Antibody Fv variants against a Streptomyces peptidase inhibitor

The target is a peptidase inhibitor from Streptomyces, or possibly one domain of it: MKRVRALRTKVGLISGATVFAGLGLGVTAAPAQAAAYSCPSGSICFYTKDDGGGDRCAWDGDDKDWRNGAIKCSWSADKKVRSVYNNGTSGKAVVYYNDSDYKDRKGCTTKGKKGNLAGTYTLRSHKWVNGC

The starting Fv, with each chain numbered sequentially: VH: DVQLQESGPSLVKPSQTLSLTCSVTGDSIKIDWWSWIRKFPGNRLEYMGYVTLSGYSNYNPSLKSRISITRDTSKNQYYLDLNSVTTEDTATYYCANGTFDYWGQGTLVTVSA VL: DIVLTQSPATLSVTPGNSVSLSCRASQSVERFLHWYQQKSHESPRLLIKAASTRLSGIPSRFSGSGSGTDFTLSINSVETEDFGMYFCQQDDTNTDTFGGGTKLEIK

The two are predicted to dock like this:
């Protein structure tokens, strides 16, 4: 190994190397990807990049307008939402909408599901629901 | 506000690894991801990749497997390593936040024998 | 990768005149196109995000328009501090790309 500086990164190369041991697939497995889809337990999370990357906004409750209130998603007015993770603990799904006040439904993600969104854009509200 | 500062060697020999540090000061608590960008002679900008606070990294496919972007959150530092450099890697290297509204001053790295 | 083509490469203007800078994308990027200014010996500065949203502190003589593949940065009544490089950048796709830039210079 010719990387002395990377060994100073407490999470970097050592954590990355350990991640390879767990994948099992073998084809095109990315070297040493640290945790994607960082999301607090009990939360719905939305991301500006594929695979849970980029900026994140997270909620443990409903939000009728991401651009005001107790939790503001500062990027939501001008960035595409590219991925989502429902890390909820209640068993509920989450519906998400293009407009405030639960208008213009764009999709729904069930408990434990994560993935990239096709065609979803500037979301503005979401709520927890019993089923999609 | 947030201030970013690149540091590292200004001269690197071909085939070696270019290693840079981005040090972040100021109020960065709301910034969750950090990018590296470089500017070649002739003013072309190239996005290189990013790392998130959780340690997830994503890279420009053009840099393939020779790039690594990592971080040390306890030091509020973000690192670029570019392996097997050639003279074509001569550029001014910038760190920035992921949305590119905060940029470092840039550091010129020359790759020559 | 999405290619952003900026034109003209160089634009000479007398202060007080107005100019328009073009950025054309090889495929639609919707409104997810952003404009930066870079003066000599400075780092880039974000001017306009999401095609038309001017950042706080950016003079009102700067405005952006367009969507899809064709975008314009307009500078009304160019001032001497406006000379420098202008870049467009897209983040509609997972890999960000920049345009080749337009140099705005004094005529």
């Amino acid at each position: 190994m010719k990387r002395v500086r990377a060994l100073r990164t407490k999470v970097g190369l050592i954590s990355g190397a350990t991640v390879f041991a767990g994948l099992g697939l073998g084809v095109t497995a990315a070297p040493a990807q640290a945790a994607a889809y960082s999301c607090p337990s009990g939360s719905i999370c939305f991301y500006t990049k594929d695979d849970g990357g980029g900026d994140r906004c997270a909620w443990d409750g409903d939000d009728k307008d991401w651009r005001n209130g107790a939790i503001k998603c500062s990027w939501s007015a001008d960035k595409k939402v590219r991925s989502v993770y429902n890390n909820g603990t209640s068993g509920k799904a989450v519906v998400y909408y293009n407009d405030s006040d639960y208008k213009d439904r764009k999709g729904c993600t069930t408990k434990g599901k994560k993935g990239n969104l096709a065609g979803t854009y500037t979301l503005r509200s979401h709520k927890w629901v019993n089923g999609c | 506000d947030v201030q970013l500062q690149e540091s590292g060697p200004s001269l690197v020999k071909p085939s070696q690894t270019l290693s840079l540090t981005c040090s972040v000061t100021g109020d960065s608590i709301k910034i969750d991801w950090w990018s590296w960008i470089r500017k070649f002679p002739g003013n072309r900008l190239e996005y290189m990749g990013y790392v998130t606070l959780s340690g997830y990294s994503n890279y420009n496919p053009s840099l393939k497997s020779r790039i690594s972007i990592t971080r040390d959150t306890s030091k509020n530092q973000y690192y670029l390593d570019l392996n097997s450099v050639t003279t074509e890697d001569t550029a001014t290297y910038y760190c920035a936040n992921g949305t590119f509204d905060y940029w470092g001053q840039g550091t010129l790295v020359t790759v020559s024998a | 990768d999405i290619v952003l083509t900026q034109s003209p490469a160089t634009l000479s203007v007398t202060p007080g005149n107005s100019v328009s800078l073009s950025c054309r994308a090889s495929q639609s990027v919707e409104r997810f196109l952003h404009w930066y200014q870079q003066k000599s010996h400075e780092s880039p500065r974000l001017l306009i995000k999401a095609a038309s949203t001017r950042l706080s502190g950016i003079p009102s003589r700067f405005s952006g328009s367009g969507s899809g593949t064709d975008f314009t940065l307009s500078i009304n009544s160019v001032e001497t501090e406006d000379f420098g490089m202008y870049f467009c950048q897209q983040d509609d796709t997972n890999t960000d790309t920049f345009g080749g830039g337009t140099k705005l210079e004094i005529k």

Every structure and outcome here is a computed prediction, and none rests on a binding measurement.

1. What does VH D32E/W33S, in CDR-H1, do to the starting design? Predicted affinity rises sharply. VH Asp32 sat near the like charge of target Asp55, whereas the longer Glu32 packs against that residue. VH Ser33 gives up the tryptophan's packing on target Lys49 and Asp55, but keeps the Gly54 contact and hydrogen bonds to Asp55 through both side chain and backbone. The pose shifts, bringing VH Tyr50 onto target Gly54 and VH Thr99 onto target Lys79. Shedding bulk may let the chain settle closer, though neither replacement is tested alone. This candidate becomes the parent.

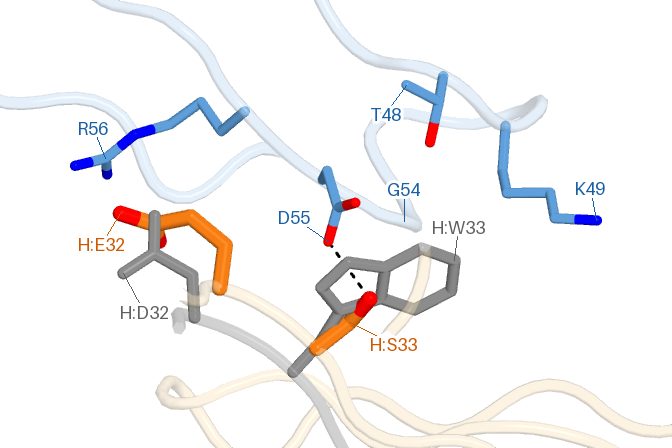
VH D32E/W33S near target Lys49, Gly54 and Asp55, with old side chains gray, new ones orange and target residues blue. Each close-up shows one of several predicted models, with close polar atoms joined by dashes; the text counts only contacts that most of the models share.

2. How does VH Y56L with VL D92K/D96W compare with the parent? It ranks far worse, with no reliable bound structure. In the parent, VH Tyr56 rests on target Ala36 and Gly53, while VL Asp92 and Asp96 form salt bridges with target Lys80 and Lys49. Removing both acids, and putting a positive charge where one faced a lysine, plausibly spoils the charge match.

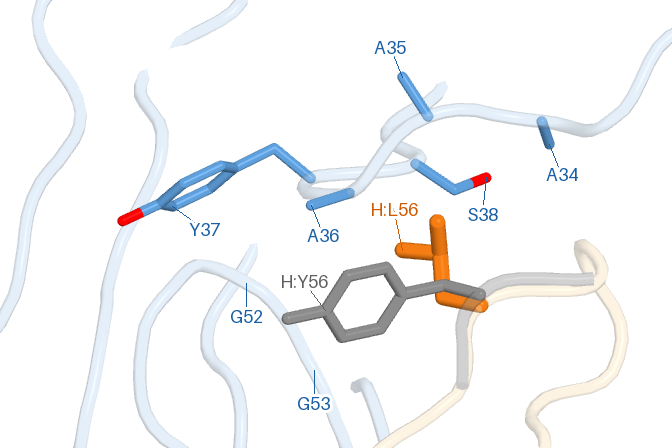
VH Y56L laid onto the parent's pose, near target Ala35, Ala36 and Gly53.

3. What follows from VH S33L with VL E30Y/N94W? The combination is expected to hurt badly, and its placement on the target is uncertain. All three original residues make hydrogen bonds: VH Ser33 to target Asp55, VL Glu30 to target Thr120, and VL Asn94 to the backbone of target Lys49 and Asp50. Larger, more hydrophobic side chains probably fit these polar sites poorly.

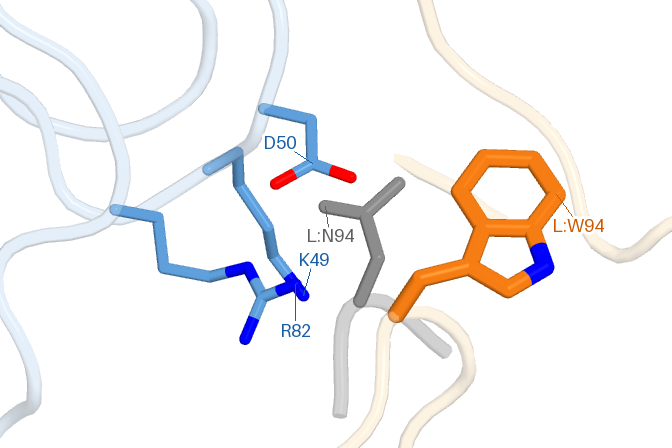
VL N94W laid onto the parent's pose, near target Lys49, Asp50 and Arg82.

4. Is VH S33Y with VL K49H better or worse? It is far inferior by the score and yields no dependable pose. Tyrosine returns a large ring to where VH Ser33 meets target Gly54 and Asp55. VL Lys49, a framework residue, forms a salt bridge with target Asp78 that a shorter, mostly uncharged histidine is unlikely to sustain. Either change could be responsible.

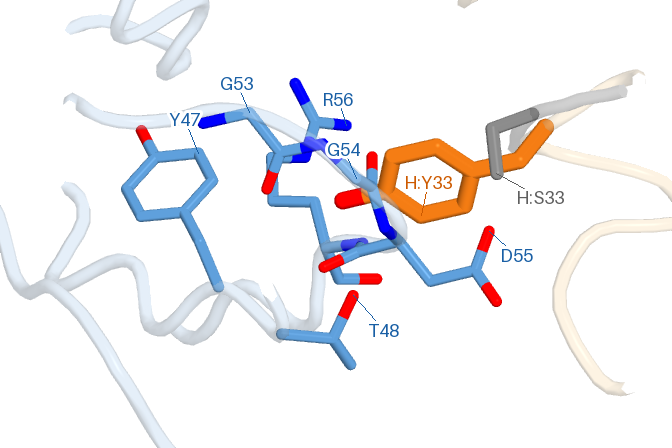
VH S33Y laid onto the parent's pose, near target Gly53, Gly54 and Asp55.

5. Where does VH K30R/E32P with VL N94S rank? It ranks far below the parent, and the model cannot place it convincingly. VH Lys30 has no stable contact to lose. Proline at VH 32, however, replaces the glutamate lying against target Asp55 and could distort the neighboring Ser33 backbone. At VL 94, serine may be too short to reproduce the asparagine's contacts with target Asp50.

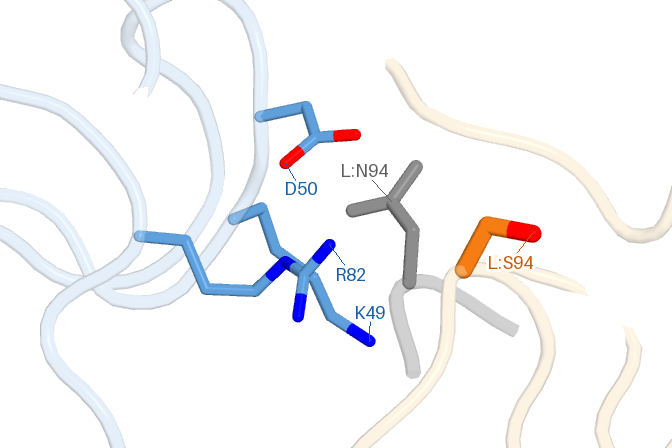
VL N94S laid onto the parent's pose, near target Lys49, Asp50 and Arg82.

6. What is the effect of VL F32Y/D96Q? The pair is predicted to be strongly deleterious, leaving no trustworthy complex. VL Phe32 in CDR-L1 nestles against target Lys79, Lys80, Thr120 and Thr122, where an added hydroxyl may lack room. Glutamine at VL 96 can hydrogen bond but lacks the charge for the salt bridge to target Lys49. Both replacements look conservative, yet each alters an established contact.

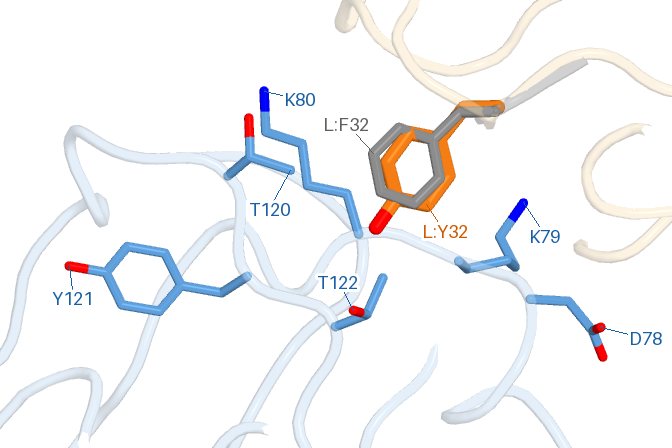
VL F32Y laid onto the parent's pose, near target Lys79, Lys80, Thr120 and Thr122.

7. How does VH S33T/G55Y/T99S fare? Predicted affinity falls steeply, and the pose moves. VH Thr33 retains a hydrogen bond to target Asp55 but loses the serine's backbone bond and its packing on Gly54, perhaps because of the extra methyl group. VH Ser99 only grazes target Asp55 and Lys79, whereas threonine packed on Lys79. VH Tyr55 offers no compensation, brushing target Ala34 as lightly as the glycine did.

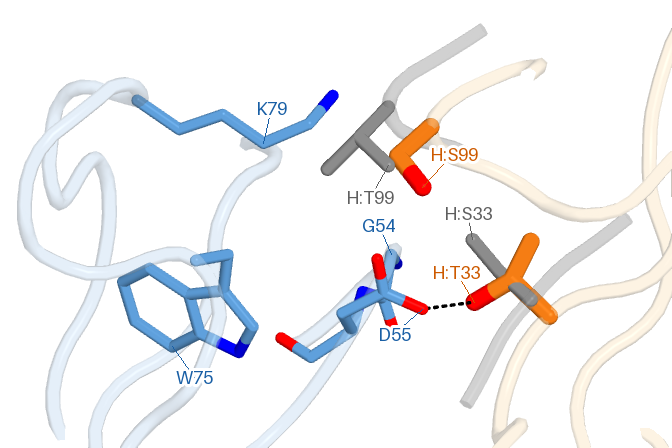
VH S33T/T99S near target Gly54, Asp55, Trp75 and Lys79.

8. What happens with VH S33A and VL F32I? This candidate is expected to hurt greatly, and no clear binding mode emerges. Alanine is small enough for VH 33 but has no hydroxyl to offer target Asp55. Isoleucine keeps VL 32 hydrophobic, but its branched shape may not replace a flat ring against target Lys79 and Lys80. Small size at one site and hydrophobicity at the other do not appear to be enough.

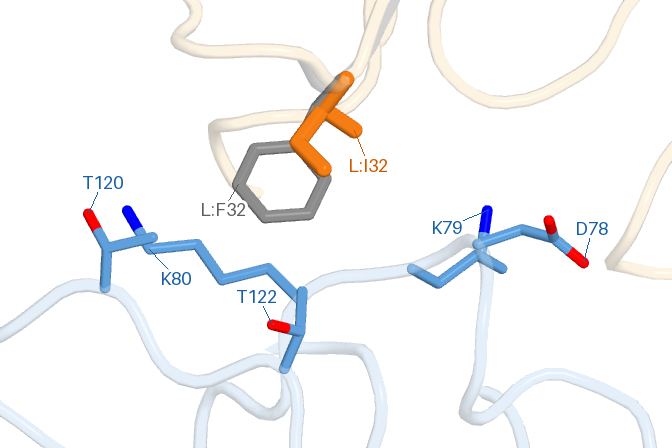
VL F32I laid onto the parent's pose, near target Lys79, Lys80, Thr120 and Thr122.

9. Does VH E32D/N58S with VL T93S help or hurt? It is inferior by the score. In a shifted pose, VH Asp32 still packs on target Asp55 and gains a hydrogen bond to the Arg56 backbone, but the two aspartates' negative charges are close again. VH 58 has no lasting contact before or after, and VL 93 stays at the fringe near target Arg82. Repulsion is the likeliest explanation, though it is not isolated.

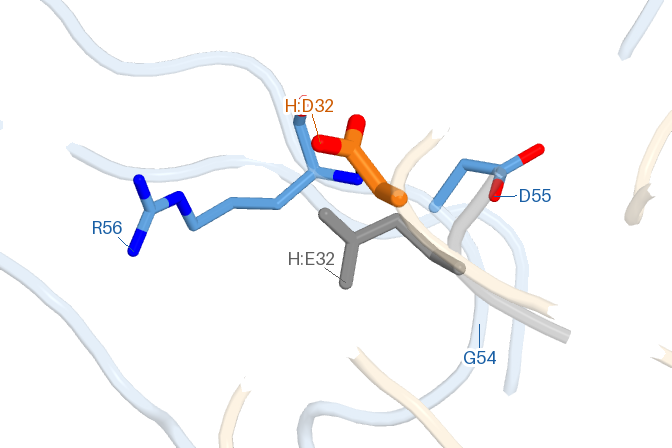
VH E32D near target Gly54, Asp55 and Arg56.

10. What comes of VH T99L with VL F32L? The candidate ranks much worse. Both original residues pack on target Lys79, with VL Phe32 also covering Lys80, Thr120 and Thr122. Neither leucine holds a consistent contact, the pose changes, and VH Ser33 loses its packing on target Gly54. The area around target Lys79 seems to need particular shapes, which leucine may not supply.

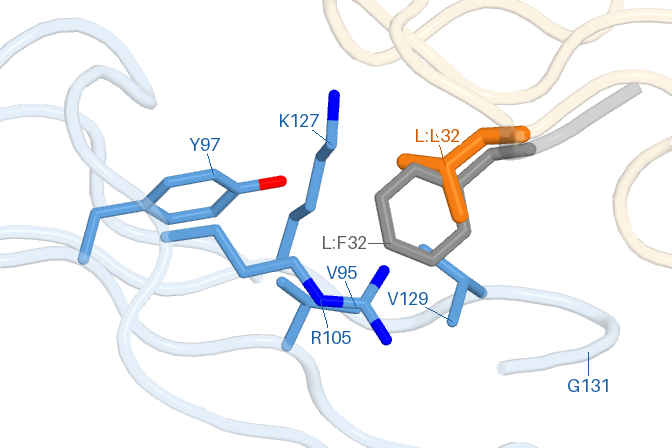
VL F32L with the parent laid onto the candidate's pose, near target Val95, Tyr97, Arg105 and Lys127.

11. How does VH N58K with VL E30D/N94D measure up? It is predicted to be beneficial. With a shift in pose, VH Lys58 forms a salt bridge with target Asp51, where asparagine had no regular partner. VL Asp94 keeps the asparagine's contacts with target Lys49 and Asp50 and adds a salt bridge to Arg82, although its charge now lies near Asp50. VL Asp30 still packs on target Thr120 but loses the hydrogen bond. The new charge pairs probably outweigh these costs, and this candidate becomes the parent.

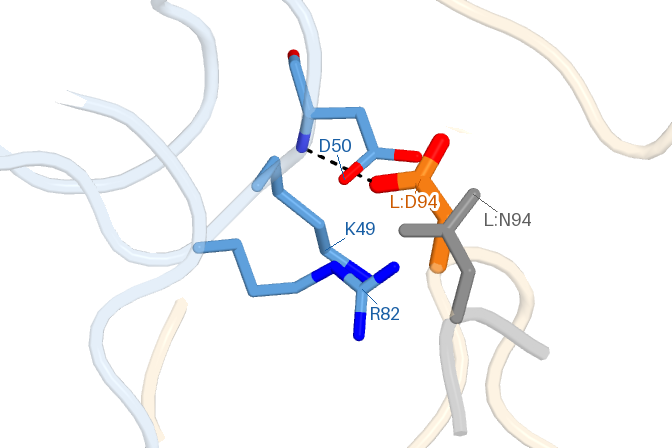
VL N94D near target Lys49, Asp50 and Arg82.

12. What does VH G55P/G98R do to the new parent? Predicted affinity falls a long way, and the pose becomes uncertain. VH Gly55 only skims target Gln33 and Ala34, and VH Gly98 only skims target Asp55 and Lys79, so lost contacts explain little. Proline may strain CDR-H2, while arginine in CDR-H3 may crowd the interface or repel target Lys79.

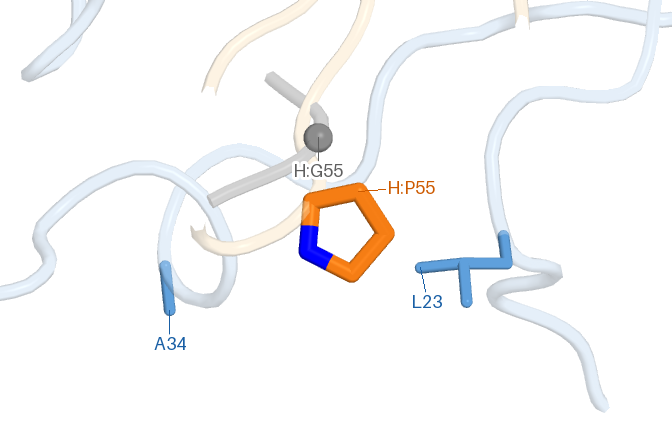
VH G55P near target Leu23 and Ala34.

13. What is the result of VL T93S/T95L, in CDR-L3? It is predicted to be neutral, and the parent is retained. The pose shifts, but VL 93 has only a glancing contact with target Arg82 as either residue, and VL 95 has no persistent contact. These side chains seem to contribute little, even though they sit between important aspartates.

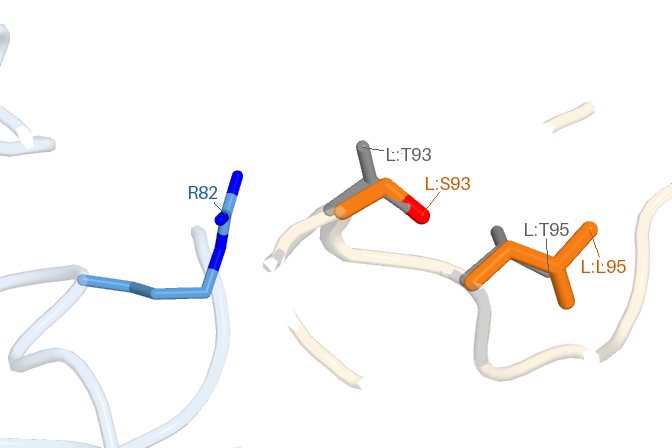
VL T93S/T95L near target Arg82.

14. How does VH T52N/G98K compare? It ranks far worse, without a credible bound arrangement. VH Thr52 packs on target Gly54, a fit that the more polar asparagine may not reproduce. Lysine at VH 98, like arginine before it, introduces a long, positive side chain near target Lys79. The two results suggest that this position needs to stay small, although each involves a second replacement.

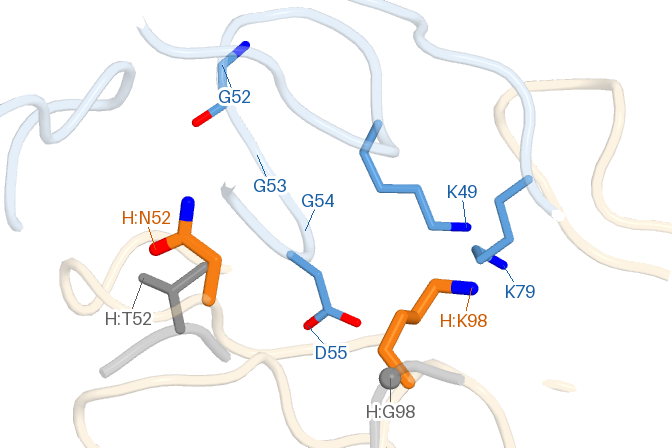
VH T52N/G98K laid onto the parent's pose, near target Gly54, Asp55 and Lys79.

The best design overall is candidate 11, which carries VH D32E/W33S/N58K and VL E30D/N94D. It ranks far better than the start, and its interface is predicted with confidence.

Its sequence is: VH: DVQLQESGPSLVKPSQTLSLTCSVTGDSIKIESWSWIRKFPGNRLEYMGYVTLSGYSKYNPSLKSRISITRDTSKNQYYLDLNSVTTEDTATYYCANGTFDYWGQGTLVTVSA VL: DIVLTQSPATLSVTPGNSVSLSCRASQSVDRFLHWYQQKSHESPRLLIKAASTRLSGIPSRFSGSGSGTDFTLSINSVETEDFGMYFCQQDDTDTDTFGGGTKLEIK

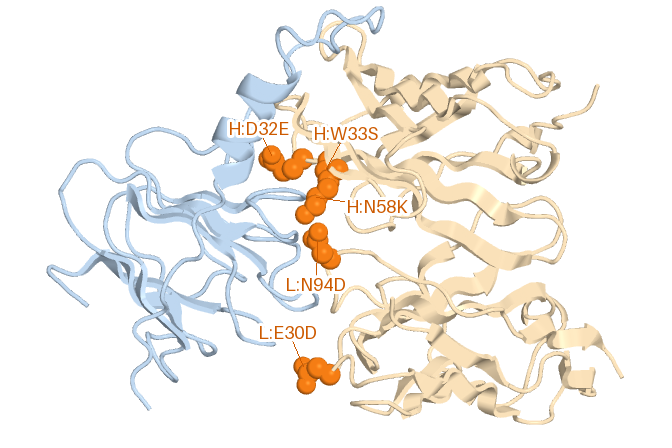
The whole final complex, with the target pale blue, the binder pale orange and side chains that differ from the start as orange spheres.

The predictions favor a binder that matches the charges on this target's loops. On VL, that means aspartates at 91, 92, 94 and 96, facing target Lys79, Lys80, Arg82 and Lys49 respectively. The target's acids are met by lysines, with VH 58 opposite Asp51 and VL 49 opposite Asp78.

Around target Gly53, Gly54 and Asp55, the favored arrangement is a small hydroxyl-bearing serine at VH 33, glutamate rather than aspartate at VH 32, and packing from VH Tyr50, Thr52 and Tyr56. VL Phe32 supplies a flat ring against target Lys79, Lys80, Thr120 and Thr122, while VL 93 and 95 appear tolerant.

The predictions argue against removing salt bridges, replacing VH Ser33 or VL Phe32 even with near relatives, putting proline at VH 32 or 55, and placing long basic residues at VH 98. Because every candidate combines replacements, each single-position preference remains an inference.